Biochemist: A phenylalanine stands out at this site, in a loop right beside a proline. It belongs to our target, a Rieske domain-containing protein from Flavobacteriaceae.

The target sequence is: MHTKRFLFLVLSMFMILSCEDDDRADNPFLPNVSVNFEANLNLPQFSQLEFQGNTVIVETGGVGIKGLILHNSLSGGFRAFELSDPNHFPNSCSTQTFSGSVSTCNCEDENKYDLNTGVSLSGLPYGLKPYRVQLQGSSLFISN

The starting minibinder, 72 residues long, is: DDEIEKQFEEEFEELKDYLKQQGDNYQQLAQAYLNGDSSVNLQSDEDFEKLMEEIYEKKYEEYAEMMRKQQQ

Folding the sequences together gives this model.
């Protein structure tokens, strides 16, 4: 009885490893850094996020790699992304900007992303690096 | 293969420059690339170069594998 259950557990672990797709989590350019940030929507800096289509950039030191892009998605819900272009190692120009719902890398390549989905609009292999977002009361809690 | 390595080396030098510009905060970002697996104590320029070599070796294999997958 124990031997058969042990074999099933080992087989299940093998199937899990075979079925897991690490490509989504593996970005050779951007490391996973700890993020724990609160955006209080009652503050002037963040109050625009109450309206769909609006974006706020956070460049506070120690938050993410370069900072956060916070967006109220047109499809509903809040999104949080890493401010560093996911198709570059972090460098002096790879901080993103935005216009409407499109982010643009400040490097000469001007890589673009859809802030509603995080998908590359430039045909690149990596979309924006996402962070978890939860609305609790009047604040967004961003974490990974 | 030569083009992949050359592109990686160019981008990695930019990463080194960026990490140097972070001052005291570069250690946390550098260690994140290694998932905390380095025991290098960042007390000198020599320690920084050792850490960069560890990151280079780890990330180059990931980068090269990614580029090979894109060619298939």
């Amino acid at each position: 009885m124990h031997t058969k259950r042990f074999l099933f557990l080992v087989l299940s672990m093998f199937m899990i490893l075979s079925c897991e797709d690490d490509d989504r989590a593996d970005n050779p350019f951007l490391p996973n850094v700890s993020v724990n940030f609160e955006a209080n929507l009652n503050l002037p800096q963040f109050s625009q996020l109450e309206f769909q289509g609006n974006t706020v950039i956070v460049e506070t030191g120690g938050v993410g790699i370069k900072g956060l892009i916070l967006h109220n998605s047109l499809s509903g819900g809040f999104r949080a992304f890493e401010l560093s272009d996911p198709n570059h190692f972090p460098n002096s120009c790879s901080t993103q900007t935005f216009s409407g719902s499109v982010s643009t890398c400040n490097c000469e390549d001007e890589n673009k992303y859809d802030l509603n989905t995080g998908v590359s609009l430039s045909g690149l292999p990596y979309g924006l690096k996402p962070y978890r977002v939860q609305l609790q009361g009047s604040s967004l809690f961003i974490s990974n | 293969d030569d083009e992949i390595e050359k592109q990686f080396e160019e981008e990695f030098e930019e990463l080194k420059d960026y990490l140097k510009q972070q001052g005291d905060n570069y250690q946390q970002l550098a260690q994140a690339y290694l998932n905390g697996d380095s025991s290098v104590n960042l007390q000198s320029d020599e320690d920084f170069e050792k850490l960069m070599e560890e990151i280079y070796e780890k990330k180059y294999e990931e980068y090269a594998e990614m580029m090979r997958k894109q060619q298939q």

How do they fit together?

Structural biologist: The structures and binding effects, however believable, are all computed rather than measured. That phenylalanine is target Phe89, and it meets Phe8, Glu11 and Leu15 from the binder's first helix. The second helix lies against target Pro31 and Ile65, and the third reaches target Pro28, Phe29, Pro125 and Tyr126. Each candidate is compared with the reference, the best design so far.

Biochemist: What does Y63E do, in the third helix?

Structural biologist: Predicted binding is reduced. Binder Tyr63 rests against target Phe29, whereas the glutamate lies against target Pro28. Binder Tyr33 gains a contact with target Leu30, but that apparently cannot make up for trading an aromatic pairing for a charge beside nonpolar rings. The tyrosine stays.

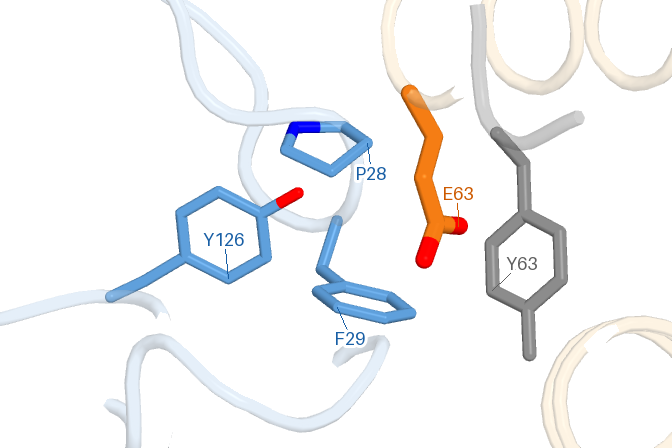
Y63E beside target Pro28, Phe29 and Tyr126, with the old side chain in gray, the new one in orange and target residues in blue. These views use one predicted model apiece and draw its polar contacts as dashes; the discussion ignores those that don't recur across predictions.

Biochemist: And Q70L, near the end of that helix?

Structural biologist: It is predicted to be neutral. Glutamine and leucine both touch target Pro125, so extra hydrophobicity seems to add little here. The starting design remains the reference.

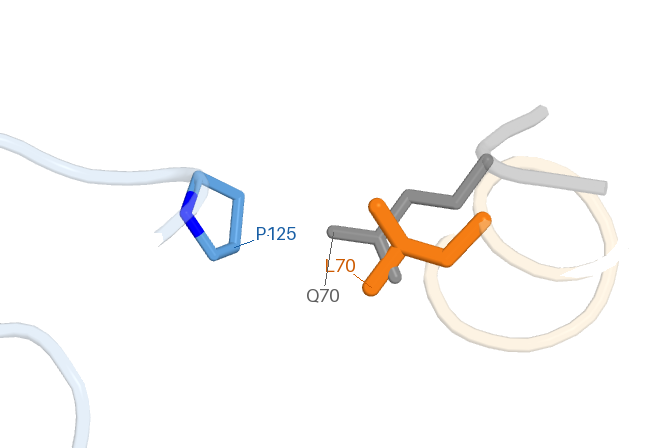
Q70L next to target Pro125.

Biochemist: What about shortening an acidic side chain with E62D?

Structural biologist: Predicted binding is essentially unchanged. Binder Glu62 only grazes target Pro28, and aspartate fits against it more closely. Both put a carboxylate there, which may be why they fare alike. The mutation is not kept.

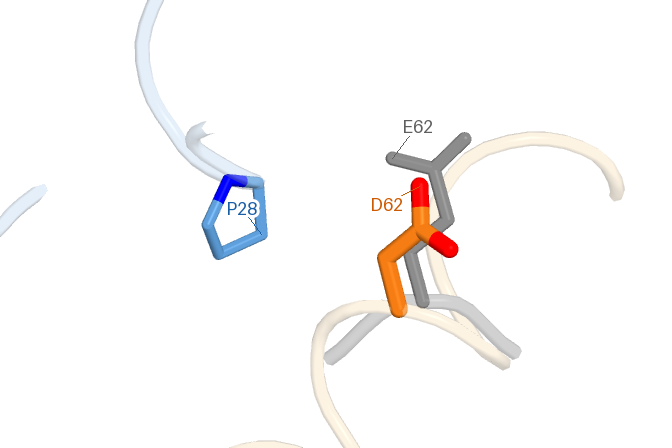
E62D alongside target Pro28.

Biochemist: In the second helix, how does Y33K fare?

Structural biologist: Predicted affinity falls sharply. Binder Tyr33 hydrogen-bonds to the backbone of target Phe29 and nestles among the rings of target Phe29, Pro31 and Phe89. The lysine candidate cannot be placed reliably, so its contacts are unknown. A charge is probably costly in such nonpolar surroundings, and the reference holds.

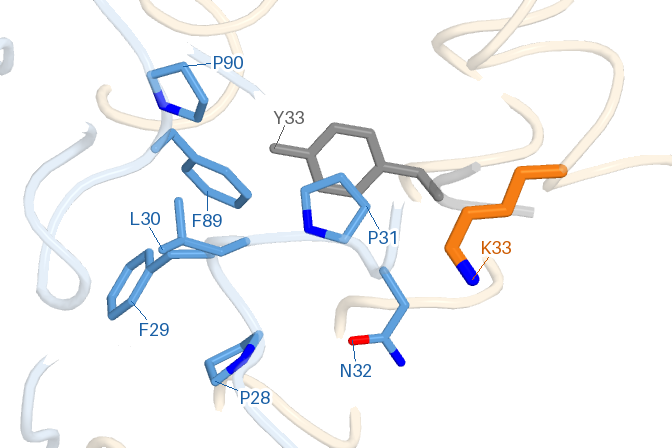
Y33K, overlaid on the reference pose, among target residues including Phe29, Pro31 and Phe89.

Biochemist: And Y33I at the same position?

Structural biologist: Predicted affinity stays about level, so Tyr33 is retained. Isoleucine keeps the contact with target Pro31 but gives up the hydrogen bond and the aromatic partners. Elsewhere, binder Glu11 gains hydrogen bonds to target His88 and the Phe89 backbone, binder Tyr18 reaches target Ser92, and binder Leu29 leaves target Pro31. The gains may compensate. Taken with the lysine result, this suggests that nonpolar character matters more here than the tyrosine's hydrogen bond.

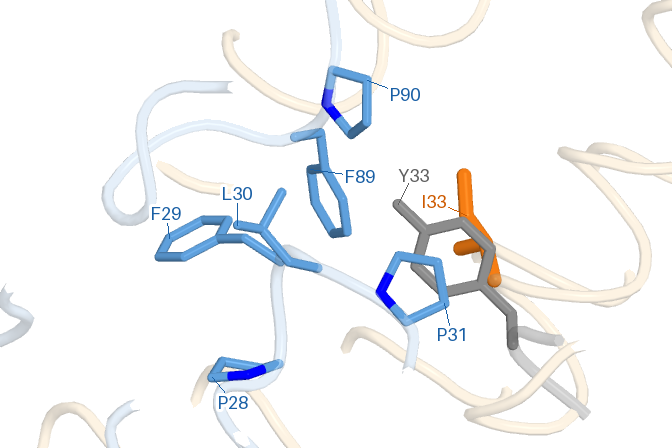
Y33I with nearby target residues, including Phe29, Pro31 and Phe89.

Biochemist: Back in the third helix, what comes of K59I?

Structural biologist: Predicted binding is improved, and this candidate becomes the reference. Binder Lys59 lies against target Pro28, while isoleucine contacts target Phe89, as binder Tyr63 now does too. A branched hydrocarbon suits an aromatic ring, so fuller enclosure of that phenylalanine is a likely reason. Meanwhile, binder Met66 loses target Pro28, and binder Glu62 ends up near the like charge of target Asp26.

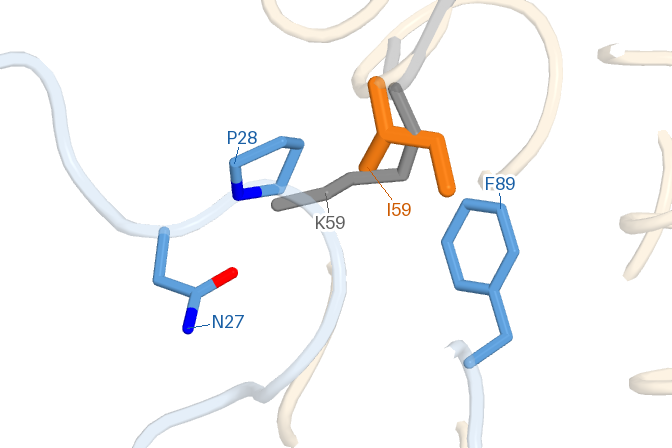
K59I near target Asn27, Pro28 and Phe89.

Biochemist: With Ile59 in place, what is the effect of Q70F?

Structural biologist: It is predicted to be strongly deleterious and is dropped. Binder Gln70 touches target Pro125, but with phenylalanine no dependable arrangement of the complex emerges. Since leucine is tolerated in the starting design, the ring's bulk or shape is a likelier cause than hydrophobicity, though no contacts are available to confirm that.

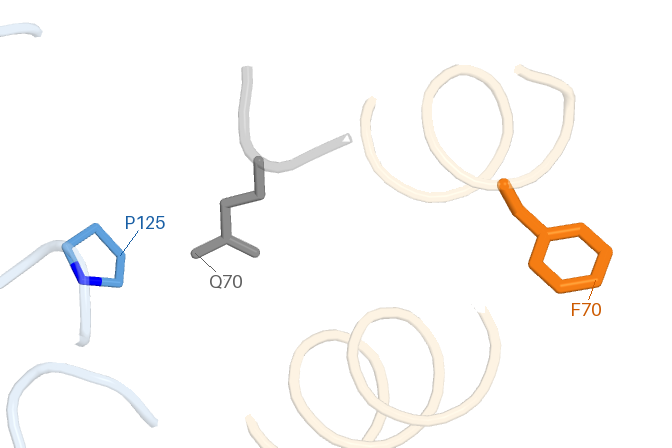
Q70F, superimposed on the reference pose, beside target Pro125.

Biochemist: How about E62M?

Structural biologist: Predicted affinity rises. The binder's glutamate sits close to target Asp26, where the negative charges should repel. Methionine is uncharged and flexible, and it lies along target Asp26, Asn27 and Pro28. Charge relief and added packing plausibly both help, which fits the neutral result for aspartate, where the charge remains. Although binder Leu15 loses touch with target Pro90, Met62 joins Ile59 in the reference.

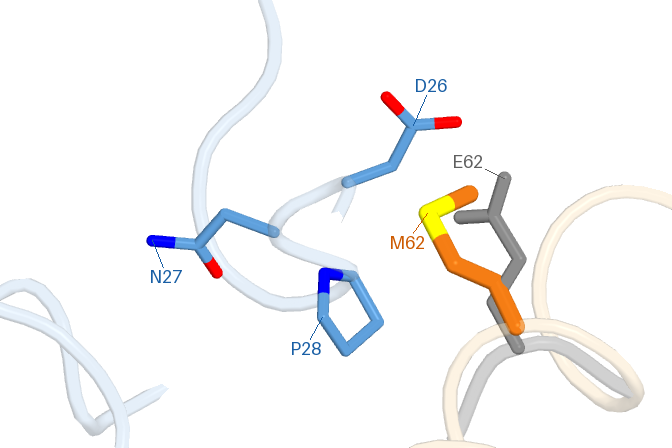
E62M alongside target Asp26, Asn27 and Pro28.

Biochemist: What happens with F8V+E14P+I59R?

Structural biologist: Predicted binding is greatly reduced, and none of these is carried forward. In the first helix, valine scarcely reaches target Phe89, against which binder Phe8 packs. Proline loses the hydrogen bond from binder Glu14 to target Asn91 and may also distort the helix. Binder Arg59 still contacts target Phe89, adding target Pro28 and a hydrogen bond to the target's Asn27 backbone, while binder Met66 and Gln70 part from target Pro125. The blame cannot be pinned on any single mutation.

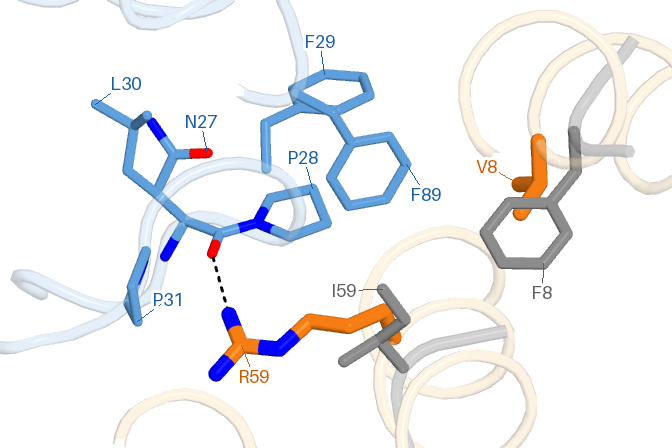
I59R and F8V with target residues including Asn27, Pro28 and Phe89.

Biochemist: And E11Y, in the first helix?

Structural biologist: Predicted affinity decreases steeply, so Glu11 stays. Glutamate and tyrosine both lie against target Phe89, and binder Met66 even regains target Pro28, so the contacts do not explain the loss. Evidently, placing another ring near that phenylalanine is no guarantee of a gain.

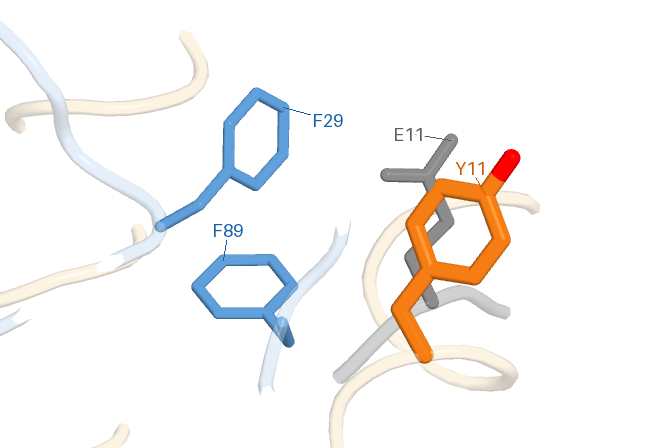
E11Y near target Phe29 and Phe89.

Biochemist: Further along that helix, what does D17E do?

Structural biologist: It leaves predicted binding about the same. Neither acid makes a lasting contact with the target, and the charge is conserved. The reference does not change.

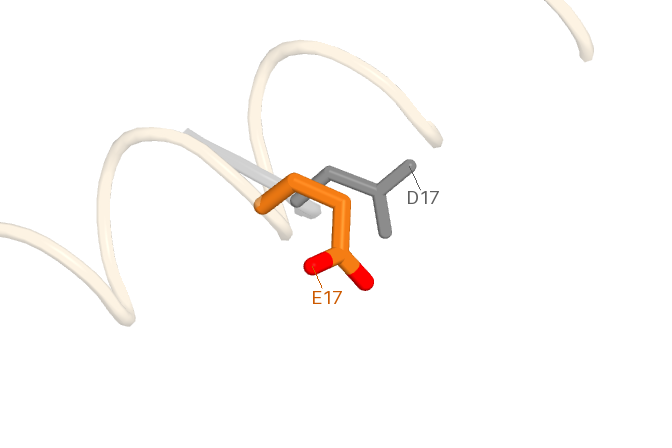
D17E, with no target residue close enough to be drawn.

Biochemist: What about S44G, in a binder loop?

Structural biologist: This mutation is predicted to be highly deleterious. Binder Ser44 has no stable contact with the target, yet the glycine candidate has no trustworthy binding position. Glycine might loosen the loop and disturb the arrangement of the helices, but that is conjecture. The serine is kept.

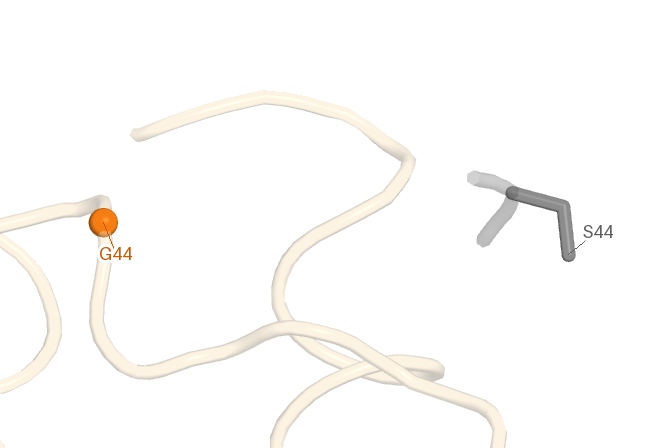
S44G, laid onto the reference pose, with no target residue near enough to show.

Biochemist: How does the loop mutation D37E compare with the reference?

Structural biologist: Predicted affinity hardly moves. Binder position 37 does not consistently engage the target with either side chain, so an extra methylene presumably matters little. Asp37 remains.

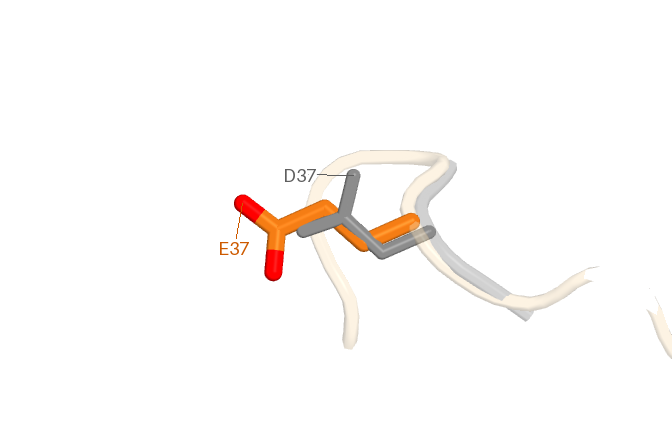
D37E, with no target residue within drawing range.

Biochemist: And N41S, also in a loop?

Structural biologist: It is predicted to be neutral and is not adopted. One small polar residue replaces another, and neither holds a contact with the target.

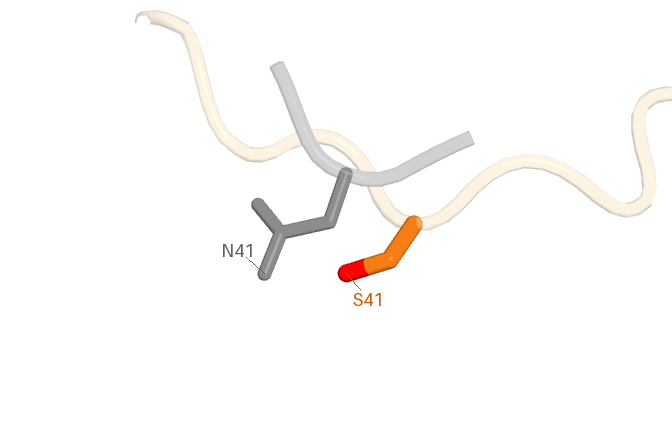
N41S, with no target residue close enough to appear.

Biochemist: What is the result of E11N+L29I+Q70K?

Structural biologist: Predicted affinity falls, and the reference stands. Binder Asn11 keeps the contact with target Phe89. Binder Leu29 sits against target Pro31 and Ile65, but isoleucine only brushes them. Binder Lys70 likewise barely reaches target Pro125, which binder Met66 loses. In return, binder Leu15 recovers target Pro90, and binder Gln28 and Ala32 meet target Val33. The looser hold around target Pro125 may contribute, but these mutations are not tested separately.

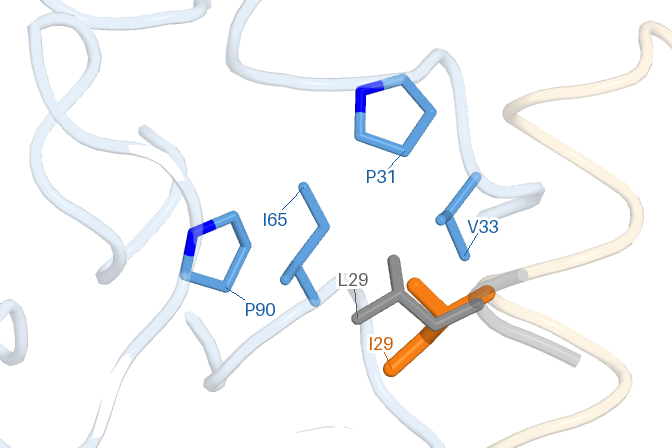
L29I, from E11N+L29I+Q70K, with target Pro31, Val33, Ile65 and Pro90.

Biochemist: And of D17E+L29I+Y56R?

Structural biologist: Predicted affinity increases, making this candidate the reference. Binder positions 17 and 56 have no persistent target contact before or after. Binder Ile29 just skims target Pro31, Val33 and Ile65, while binder Leu15 regains target Pro90 and binder Ala32 picks up target Val33. The helices may settle a little differently, but the cause is unresolved: D17E alone is neutral, L29I also appears in a deleterious combination, and Y56R is never tried alone.

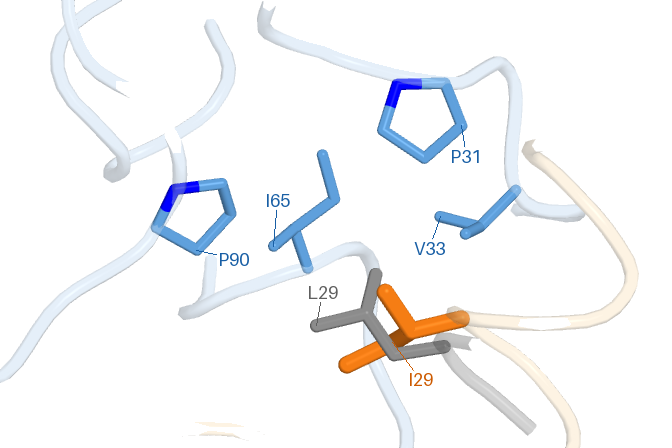
L29I, from D17E+L29I+Y56R, with target Pro31, Val33, Ile65 and Pro90.

Biochemist: Which design comes out best overall?

Structural biologist: The one carrying D17E+L29I+Y56R+K59I+E62M. Its predicted binding is greatly improved over the start, and its interface is modelled with confidence.

Its sequence is: DDEIEKQFEEEFEELKEYLKQQGDNYQQIAQAYLNGDSSVNLQSDEDFEKLMEEIREKIYEMYAEMMRKQQQ

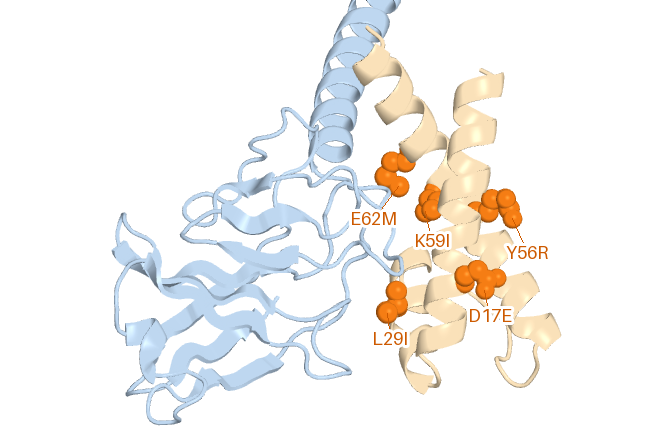
The whole final complex, with the target in pale blue, the binder in pale orange and side chains that differ from the start as orange spheres.

Biochemist: So what does this target want from a binder?

Structural biologist: The predictions favor mostly nonpolar packing around the phenylalanines and prolines of its loops. Binder Phe8, Glu11, Leu15, Ile59 and Tyr63 surround target Phe89, with isoleucine preferred to lysine at 59. Binder Tyr33, Tyr63 and Met66 cover target Phe29, and binder Ala32 and Tyr33 cover target Pro31. Position 33 accepts tyrosine or isoleucine, and 62 does best with uncharged methionine beside target Asp26. Binder Glu14 hydrogen-bonds to target Asn91 and binder Tyr18 rests on target Lys66, Pro90 and Asn91, though neither is varied alone. Near target Pro125, glutamine or leucine serves at binder position 70.

In the binder, the predictions disfavor lysine at 33, glutamate at 63, the aromatic rings tried at 11 and 70, and glycine at 44, even though that loop position has no steady hold on the target.